# Side-chain chemistry of a minibinder against a Pop8-like protein

A binder at this site must cover aromatic and aliphatic side chains while accommodating the charged and hydrogen-bonding groups beside them, which are costly to take out of water. The target is the Ribonucleases P/MRP subunit Pop8-like domain-containing protein from Coemansia, and the design is a 76-residue minibinder that meets it with two helices and their connecting loop.

Target sequence: MDMEIDQHNSSAESAATFRTTISKQEFYYFSICLVTSDTTEIDPQQYHSYLEMILNRLHGAIGGGIPVDILNYEYPRATIRVPYNKYKAVWQAITIVPFRLLSGVDAHFQVLHGSAFAMGVSASSRKAPTSIIT

Starting binder: PSKKERLLAFAIEQAELFAQMLAADPNVTDVDEDIEDFISIMKNFLRSQLSDDEEYDEVVEEFEEAVEYYRKKYLN

A model of the two together, with the target as the first chain:
């Protein structure tokens, strides 16, 4: 039924509008911060690995398979892009799952801002993360 | 500030952020469900950070009040 969504005349106009709206919201964007007492900067590949690890830890292999793209990286902050239909799962993992850096120091992420639009994250206030470790 | 106070400040900040994010998202279909999911996420976090039951209950009560306040402010 590859065209059934688009096959009905009146439904085709509604389906086209609905599909256009869905296309505009294909992705979700977060501004996030890694919070830790370790002052050593990590590279974006390791940062991504921690994101993948917390998603895997909370949601299993399905979570670890969620595509996460780092669009801008200014340690300890990153702008990331995820599939729109997975953003709550990503938010949950970022907020709930603590971990240890390779150095052994405790760390966690925080969401600083989120938007269905990339400009909404870029234009947002760059608030400092609230300290909640120790 | 104490750990309890820092956690409460964080939770209140996340409540405002989440309400703003929902208000700006044209694809939201069920605000009540999204708010309930958000509350569940934050309560799980707060439980993990606060071992004392009285501190947890106090923070959650204030957090849920903030969620209601920001829901009315941004989402009606």
């Amino acid at each position: 039924m590859d065209m059934e969504i688009d096959q009905h005349n009146s439904s085709a106009e509604s389906a086209a509008t609905f599909r256009t709206t869905i296309s505009k919201q294909e992705f979700y964007y977060f501004s996030i911060c890694l919070v830790t007492s370790d002052t050593t900067e990590i590279d974006p590949q390791q940062y991504h690995s921690y994101l993948e690890m917390i998603l895997n830890r909370l949601h299993g292999a399905i979570g670890g398979g969620i595509p996460v793209d780092i669009l801008n990286y200014e340690y300890p902050r990153a702008t990331i892009r995820v599939p729109y239909n997975k953003y709550k799962a990503v938010w949950q993992a970022i907020t709930i799952v603590p971990f240890r850096l390779l150095s052994g120091v405790d760390a966690h992420f925080q969401v600083l801002h989120g938007s269905a639009f990339a400009m909404g994250v870029s234009a947002s206030s760059r608030k400092a993360p609230t300290s909640i470790i120790t | 500030p104490s750990k309890k106070e820092r956690l409460l400040a964080f939770a209140i900040e996340q409540a405002e952020l989440f309400a703003q994010m929902l208000a700006a998202d044209p694809n939201v279909t069920d605000v009540d469900e999204d708010i309930e999911d958000f509350i569940s996420i934050m309560k799980n976090f707060l439980r993990s950070q606060l071992s004392d039951d009285e501190e947890y209950d106090e923070v959650v009560e204030e957090f849920e009040e903030a969620v209601e306040y920001y829901r009315k402010k941004y989402l009606n």

Structures and outcomes alike are computed rather than measured, with each effect drawn from a comparison of predicted interfaces. Each mutant is made from and compared with the running best, initially the starting binder.

## Helix 1 and its neighbours

The Q14V, L17H, D34Y mutant's engagement with the target likely fades. In the starting binder, Gln14 hydrogen-bonds to target Trp91 and the Val111 backbone, Leu17 rests against target Trp91, Val111, Leu112 and His113, and Asp34 forms a salt bridge with target Lys88. The mutations remove an amide, an aliphatic side chain and a charge together. The mutant cannot be placed reliably, and the three effects cannot be separated.

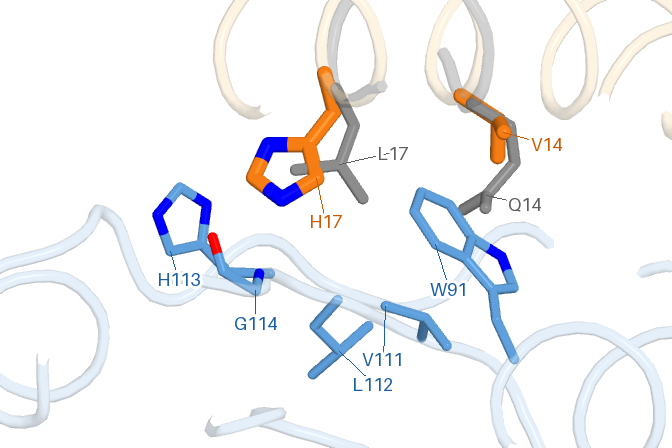
L17H and Q14V laid onto the earlier pose, with old side chains gray, new ones orange, and target Trp91 and Val111 to Gly114 blue. In every panel, a dashed line is a polar contact in that particular model; only those that persist from model to model count as bonds in the text.

Checked in silico, L17Q alone looks like a large downgrade. No dependable binding geometry emerges, but a polar amide is plausibly a poor substitute for leucine against the largely hydrophobic patch of target Trp91, Val111 and Leu112. The starting binder remains the running best.

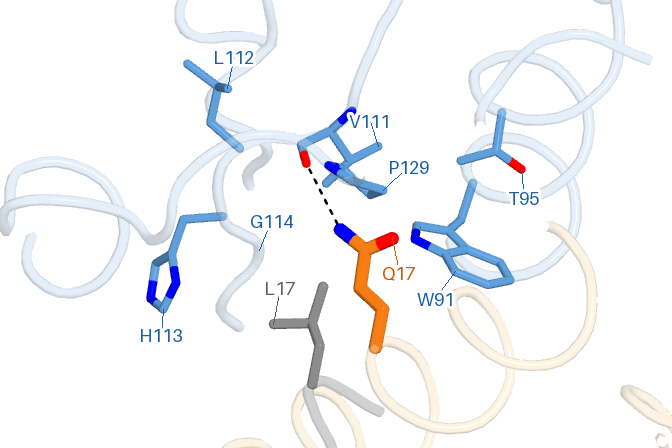
L17Q beside target Trp91, Val111, Leu112 and His113.

The binding outlook for E13T, Q14M, F18W is likely strongly positive, and this mutant becomes the running best. Binder Thr13 only grazes target Gln110 and Thr130, losing the glutamate's hydrogen bond to the latter. Met14 trades the glutamine's hydrogen bonds for packing against target Trp91, Thr95 and Gln110, while Trp18 reaches target Tyr87 and Lys88 as well as Trp91. Elsewhere, binder Asp25 gains a hydrogen bond to target Tyr87, and binder Asp37 loses its salt bridge to Lys88. Broader packing may outweigh the lost polar bonds, although no single mutation can be credited.

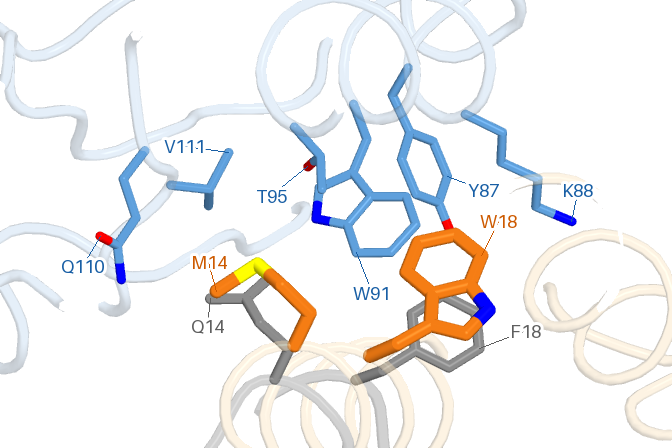
Q14M and F18W with target Tyr87, Lys88, Trp91, Thr95 and Gln110.

With W18F and I41N introduced, predicted affinity rises sharply, and both are carried forward. Binder position 18 returns to phenylalanine, giving up target Tyr87 and Lys88 to lie against Trp91 and Gln92. On helix 2, where Ile41 touches target Gln92 and Ile96, the new asparagine hydrogen-bonds to Gln92 and meets Leu58. The binder also shifts, bringing its Met21 onto target Tyr87 and its Leu22 onto Lys88, while its Met14 leaves Trp91. The gain could reflect the pairing of amides, the smaller ring or the new seating.

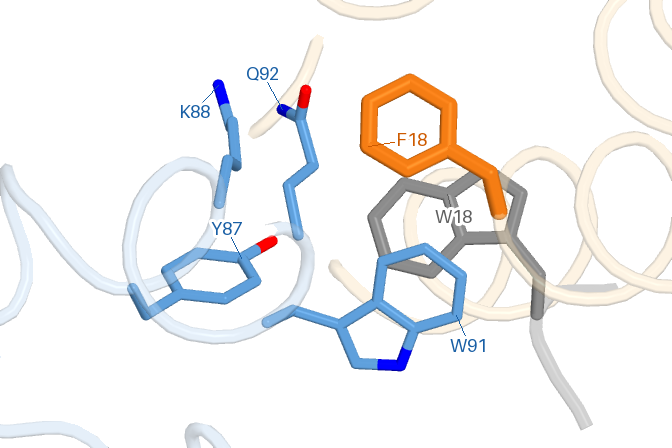
W18F among target Tyr87, Lys88, Trp91 and Gln92.

## The two helices around target Lys88, Trp91 and Gln92

The N27E, D34S, F38R mutant's hold on the target likely weakens greatly. In the running best, Asn27 hydrogen-bonds to target Gln25, Asp34 pairs with Lys88, and Phe38 lies against Gln92. The mutant's placement is uncertain. Removing an acid and adding an arginine near the target's lysine may be unfavorable, but neither change is isolated.

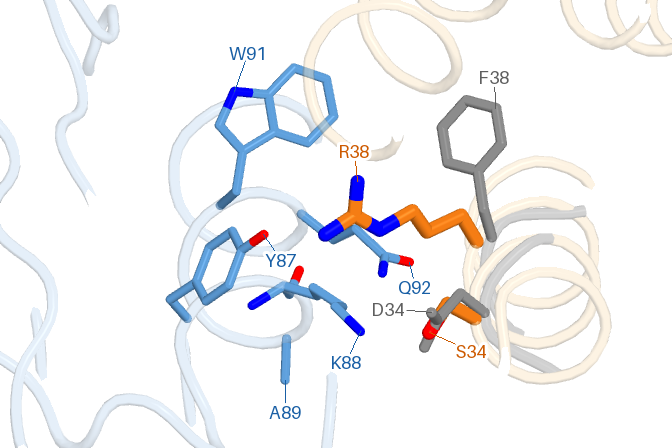
F38R and D34S laid onto the earlier pose near target Lys88, Trp91 and Gln92.

Checked computationally in this newer background, L17Q looks like a downgrade. Both leucine and glutamine touch target Trp91. Binder Met14 regains that ring, and binder Asn27 gains a hydrogen bond to target Tyr84 as Asp25 loses its packing there. These contacts do not clearly explain the decline, though both L17Q mutants suggest that leucine suits this position better than a polar amide.

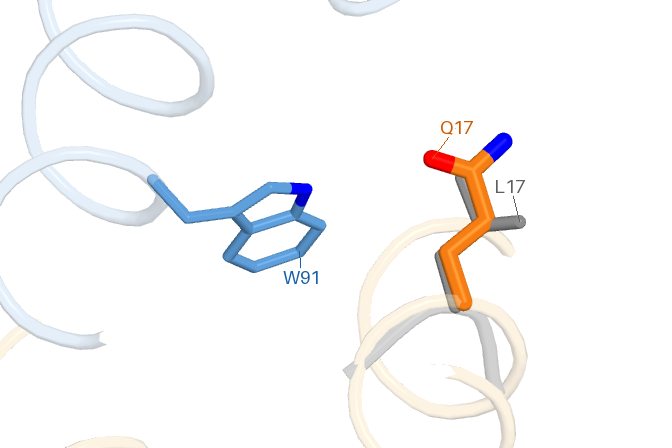
L17Q beside target Trp91.

For M21H with N41D, the binding outlook is likely strongly negative. Binder Met21 lies against target Tyr87, Lys88 and Trp91, and histidine replaces its flexible chain with a polar ring. Aspartate at binder position 41 cannot donate a hydrogen bond to target Gln92 and would bring a charge near Leu58. Either could contribute, and no reliable complex is available to distinguish them.

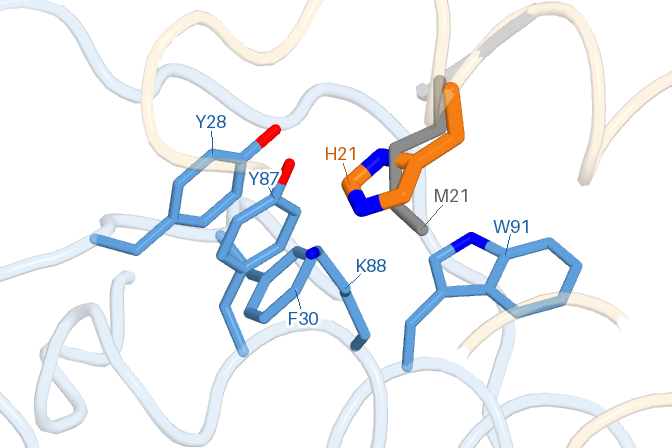
M21H laid onto the earlier pose among target Tyr28, Phe30, Tyr87, Lys88 and Trp91.

## The connecting loop and the flanking helices

With D25E introduced, modelled affinity falls steeply. Asp25, in the binder's loop, hydrogen-bonds to target Tyr84 and Tyr87, whereas the mutant has no well-defined placement. Glutamate keeps the charge and adds one methylene, which suggests that the carboxylate's exact reach matters.

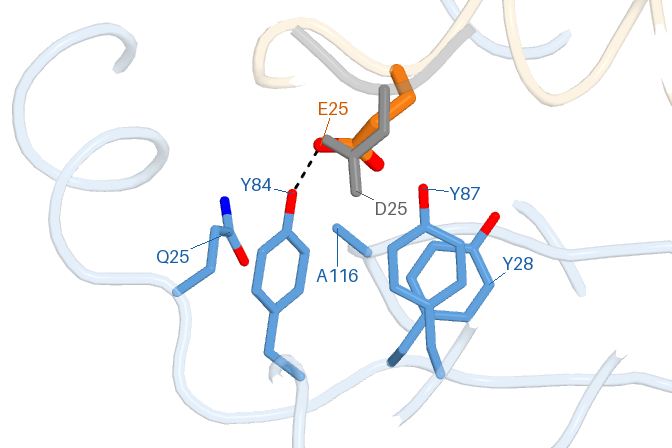
D25E near target Gln25, Tyr28, Tyr84 and Tyr87.

The M21I mutant's engagement likely fades severely. Its contacts cannot be assigned with confidence. Isoleucine is still hydrophobic, but it is shorter and branches near the backbone, so it may be unable to follow methionine's path along target Tyr87, Lys88 and Trp91.

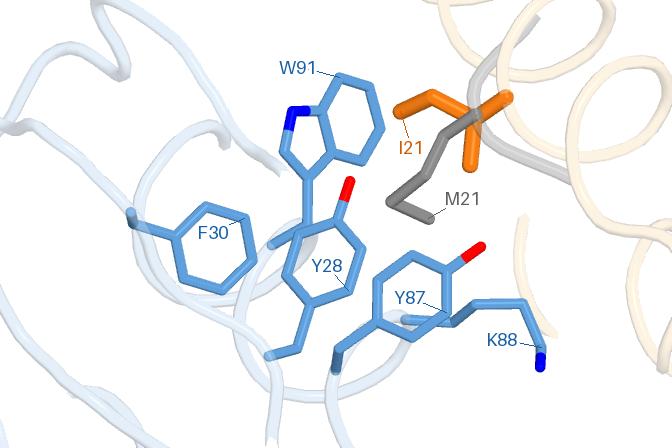
M21I with target Tyr28, Phe30, Tyr87, Lys88 and Trp91.

In silico, the L22Y, V28W, N41T mutant looks like a major step down. In the running best, Leu22 leans on target Lys88, Val28 just brushes Tyr84, Tyr87 and Lys88, and Asn41 bonds to Gln92. Two larger rings may crowd the loop region, and threonine may fall short of Gln92, but there is no trustworthy geometry to confirm either idea.

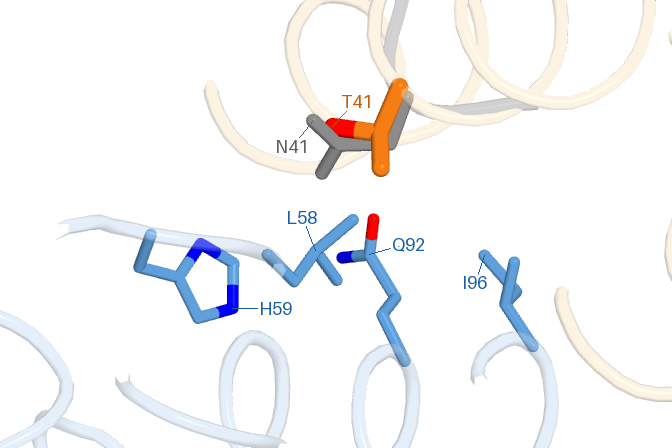
N41T laid onto the earlier pose near target Leu58, His59, Gln92 and Ile96.

The predicted binding outlook for N27T, M42A, F45A is much poorer. On binder helix 2, Met42 and Phe45 both cover target Ile96, and Phe45 also meets Pro98. Alanines would remove most of this hydrophobic cover, while Thr27 may lose the loop's hydrogen bond to target Gln25. The mutant's position is unresolved, as is each mutation's share.

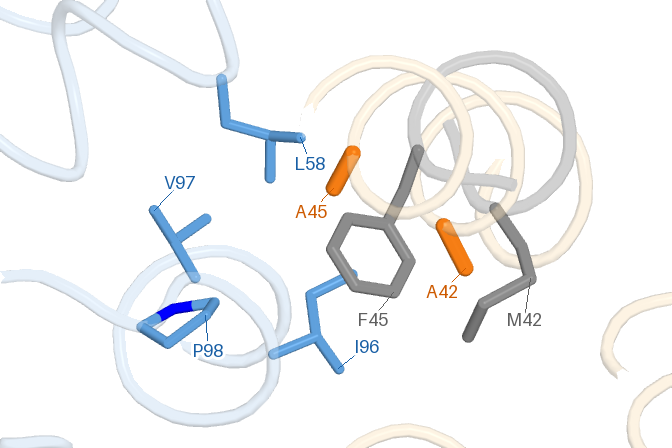
F45A and M42A with target Leu58, Ile96, Val97 and Pro98.

## Helix 1 and the loop along target Tyr84 to Ile96

With R6E, M14R and P26E introduced, expected affinity drops sharply. Binder Arg6 and Pro26 make no consistent target contact, whereas Met14 touches target Thr95. A charge at position 14 is therefore a plausible cause, although the mutant has no settled placement and the other mutations could affect the binder's shape or electrostatics.

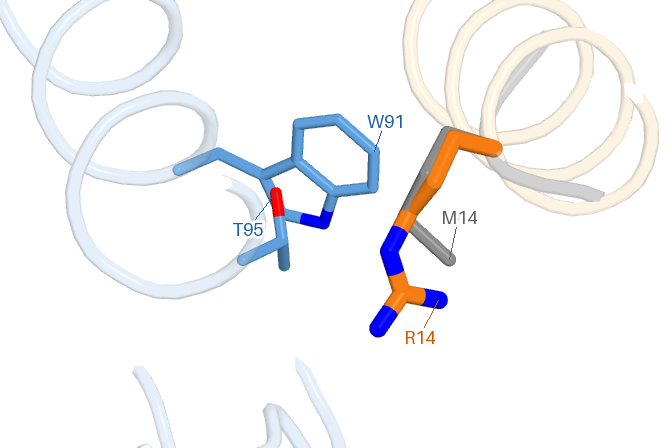
M14R laid onto the earlier pose beside target Trp91 and Thr95.

The L17F, D25Y, N41S mutant likely engages the target far less well. It alters the binder's leucine against target Trp91, its carboxylate at Tyr84 and Tyr87, and its amide at Gln92. The new contacts are uncertain, but added bulk and lost hydrogen bonds could both contribute.

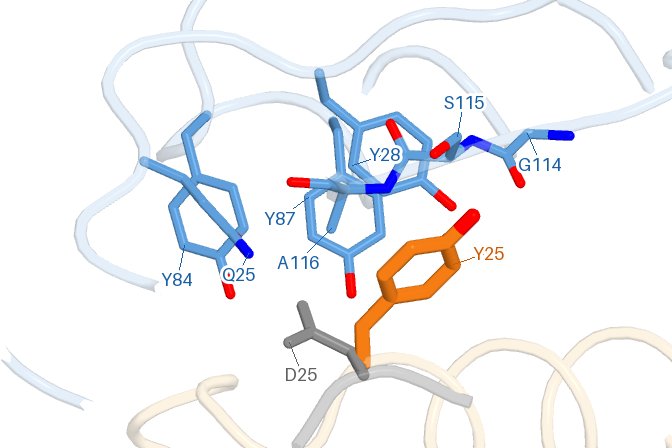
D25Y laid onto the earlier pose near target Tyr28, Tyr84 and Tyr87.

Checked in silico, D25V looks like a severe downgrade. Valine's side chain cannot hydrogen-bond to target Tyr84 or Tyr87, and no convincing complex results. Together with D25E, this suggests that the position depends on both aspartate's chemistry and its length.

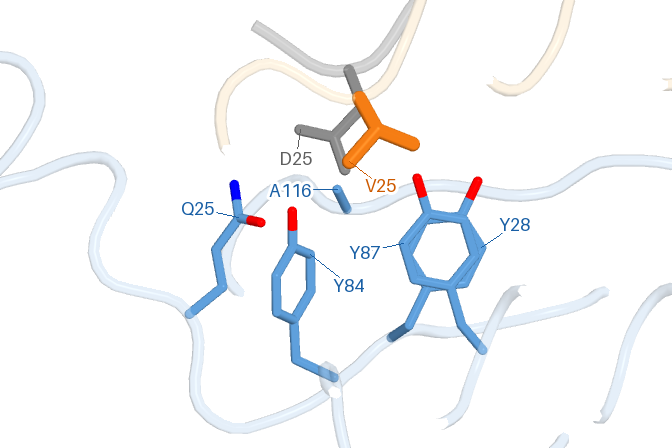
D25V laid onto the earlier pose near target Gln25, Tyr84 and Tyr87.

The binding outlook for M14L is likely positive, and the mutant becomes the running best. Where binder Met14 contacts only target Thr95, leucine also meets Trp91 and Ile96. The gain belongs to this one mutation, probably because the compact, branched side chain fills the hydrophobic space between those residues more fully.

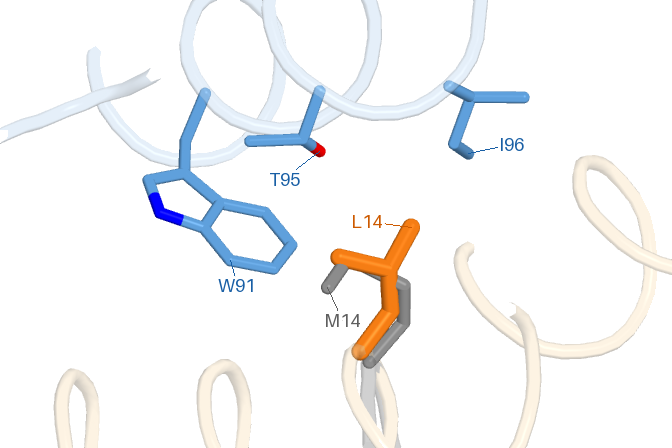
M14L with target Trp91, Thr95 and Ile96.

With L14Y and L17F introduced, computed affinity falls a long way. Both binder leucines contact target Trp91, and Leu14 also meets Thr95 and Ile96. Two aromatic rings may be too bulky here, although the mutant cannot be positioned with confidence and neither mutation is tested alone.

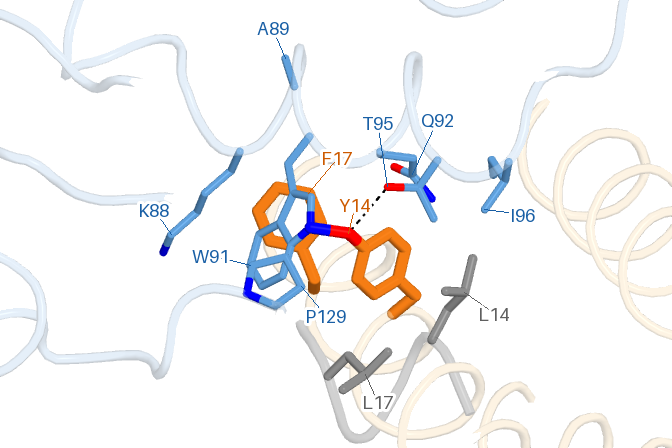
L14Y and L17F near target Trp91, Gln92, Thr95 and Ile96.

The L22Y mutant's engagement likely diminishes greatly. Binder Leu22 rests on target Lys88, and a larger, rigid phenol may fit poorly against that side chain, though the new geometry is unclear. This mutation might also account for the earlier decline of L22Y, V28W, N41T.

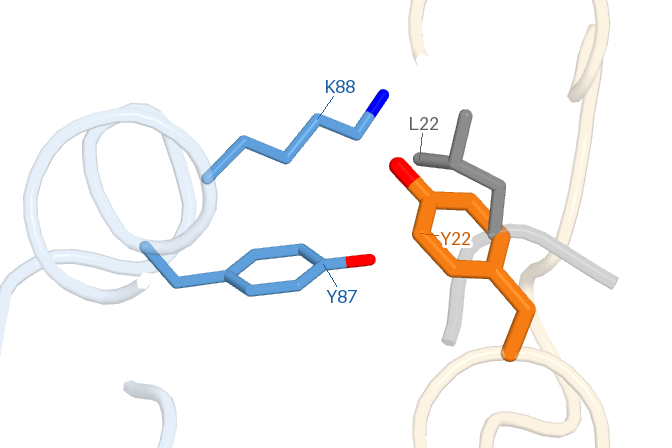
L22Y beside target Tyr87 and Lys88.

## The whole interface

The overall best is the M14L mutant, which differs from the start by E13T, Q14L and I41N. Its predicted binding is far better than that of the starting binder, and its interface is modelled with confidence.

Final binder: PSKKERLLAFAITLAELFAQMLAADPNVTDVDEDIEDFISNMKNFLRSQLSDDEEYDEVVEEFEEAVEYYRKKYLN

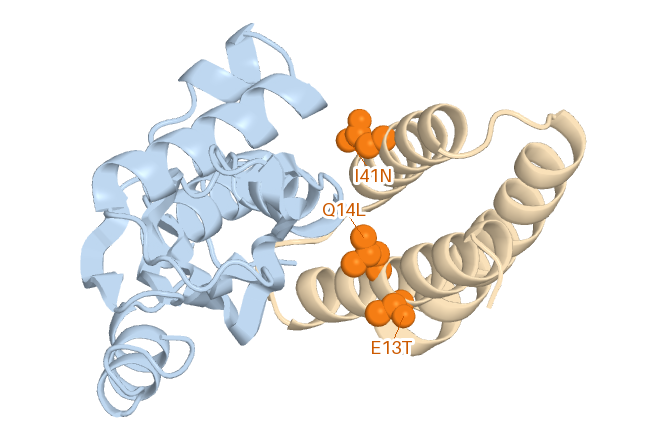
The final complex, with the target pale blue, the binder pale orange, and side chains that differ from the start as orange spheres.

The predictions favor a closely fitted hydrophobic face on binder helix 1. Leu14, Leu17, Phe18 and Met21 gather around target Trp91, while binder Leu22 rests on Lys88. Single mutations support leucine over methionine at 14, leucine over glutamine at 17, methionine over isoleucine at 21, and leucine over tyrosine at 22. Binder Phe10, Phe38, Met42 and Phe45 extend the cover over target Ile96, though their individual contributions are untested.

Among polar contacts, the predictions most clearly favor aspartate at binder position 25, hydrogen-bonded to target Tyr84 and Tyr87. Combined mutants also suggest keeping an acid at 34 for target Lys88 and asparagine at 41 for target Gln92. They disfavor lengthening or removing the carboxylate at 25 and, more tentatively, adding charge or aromatic bulk at 14 or trimming the hydrophobic side chains of helix 2.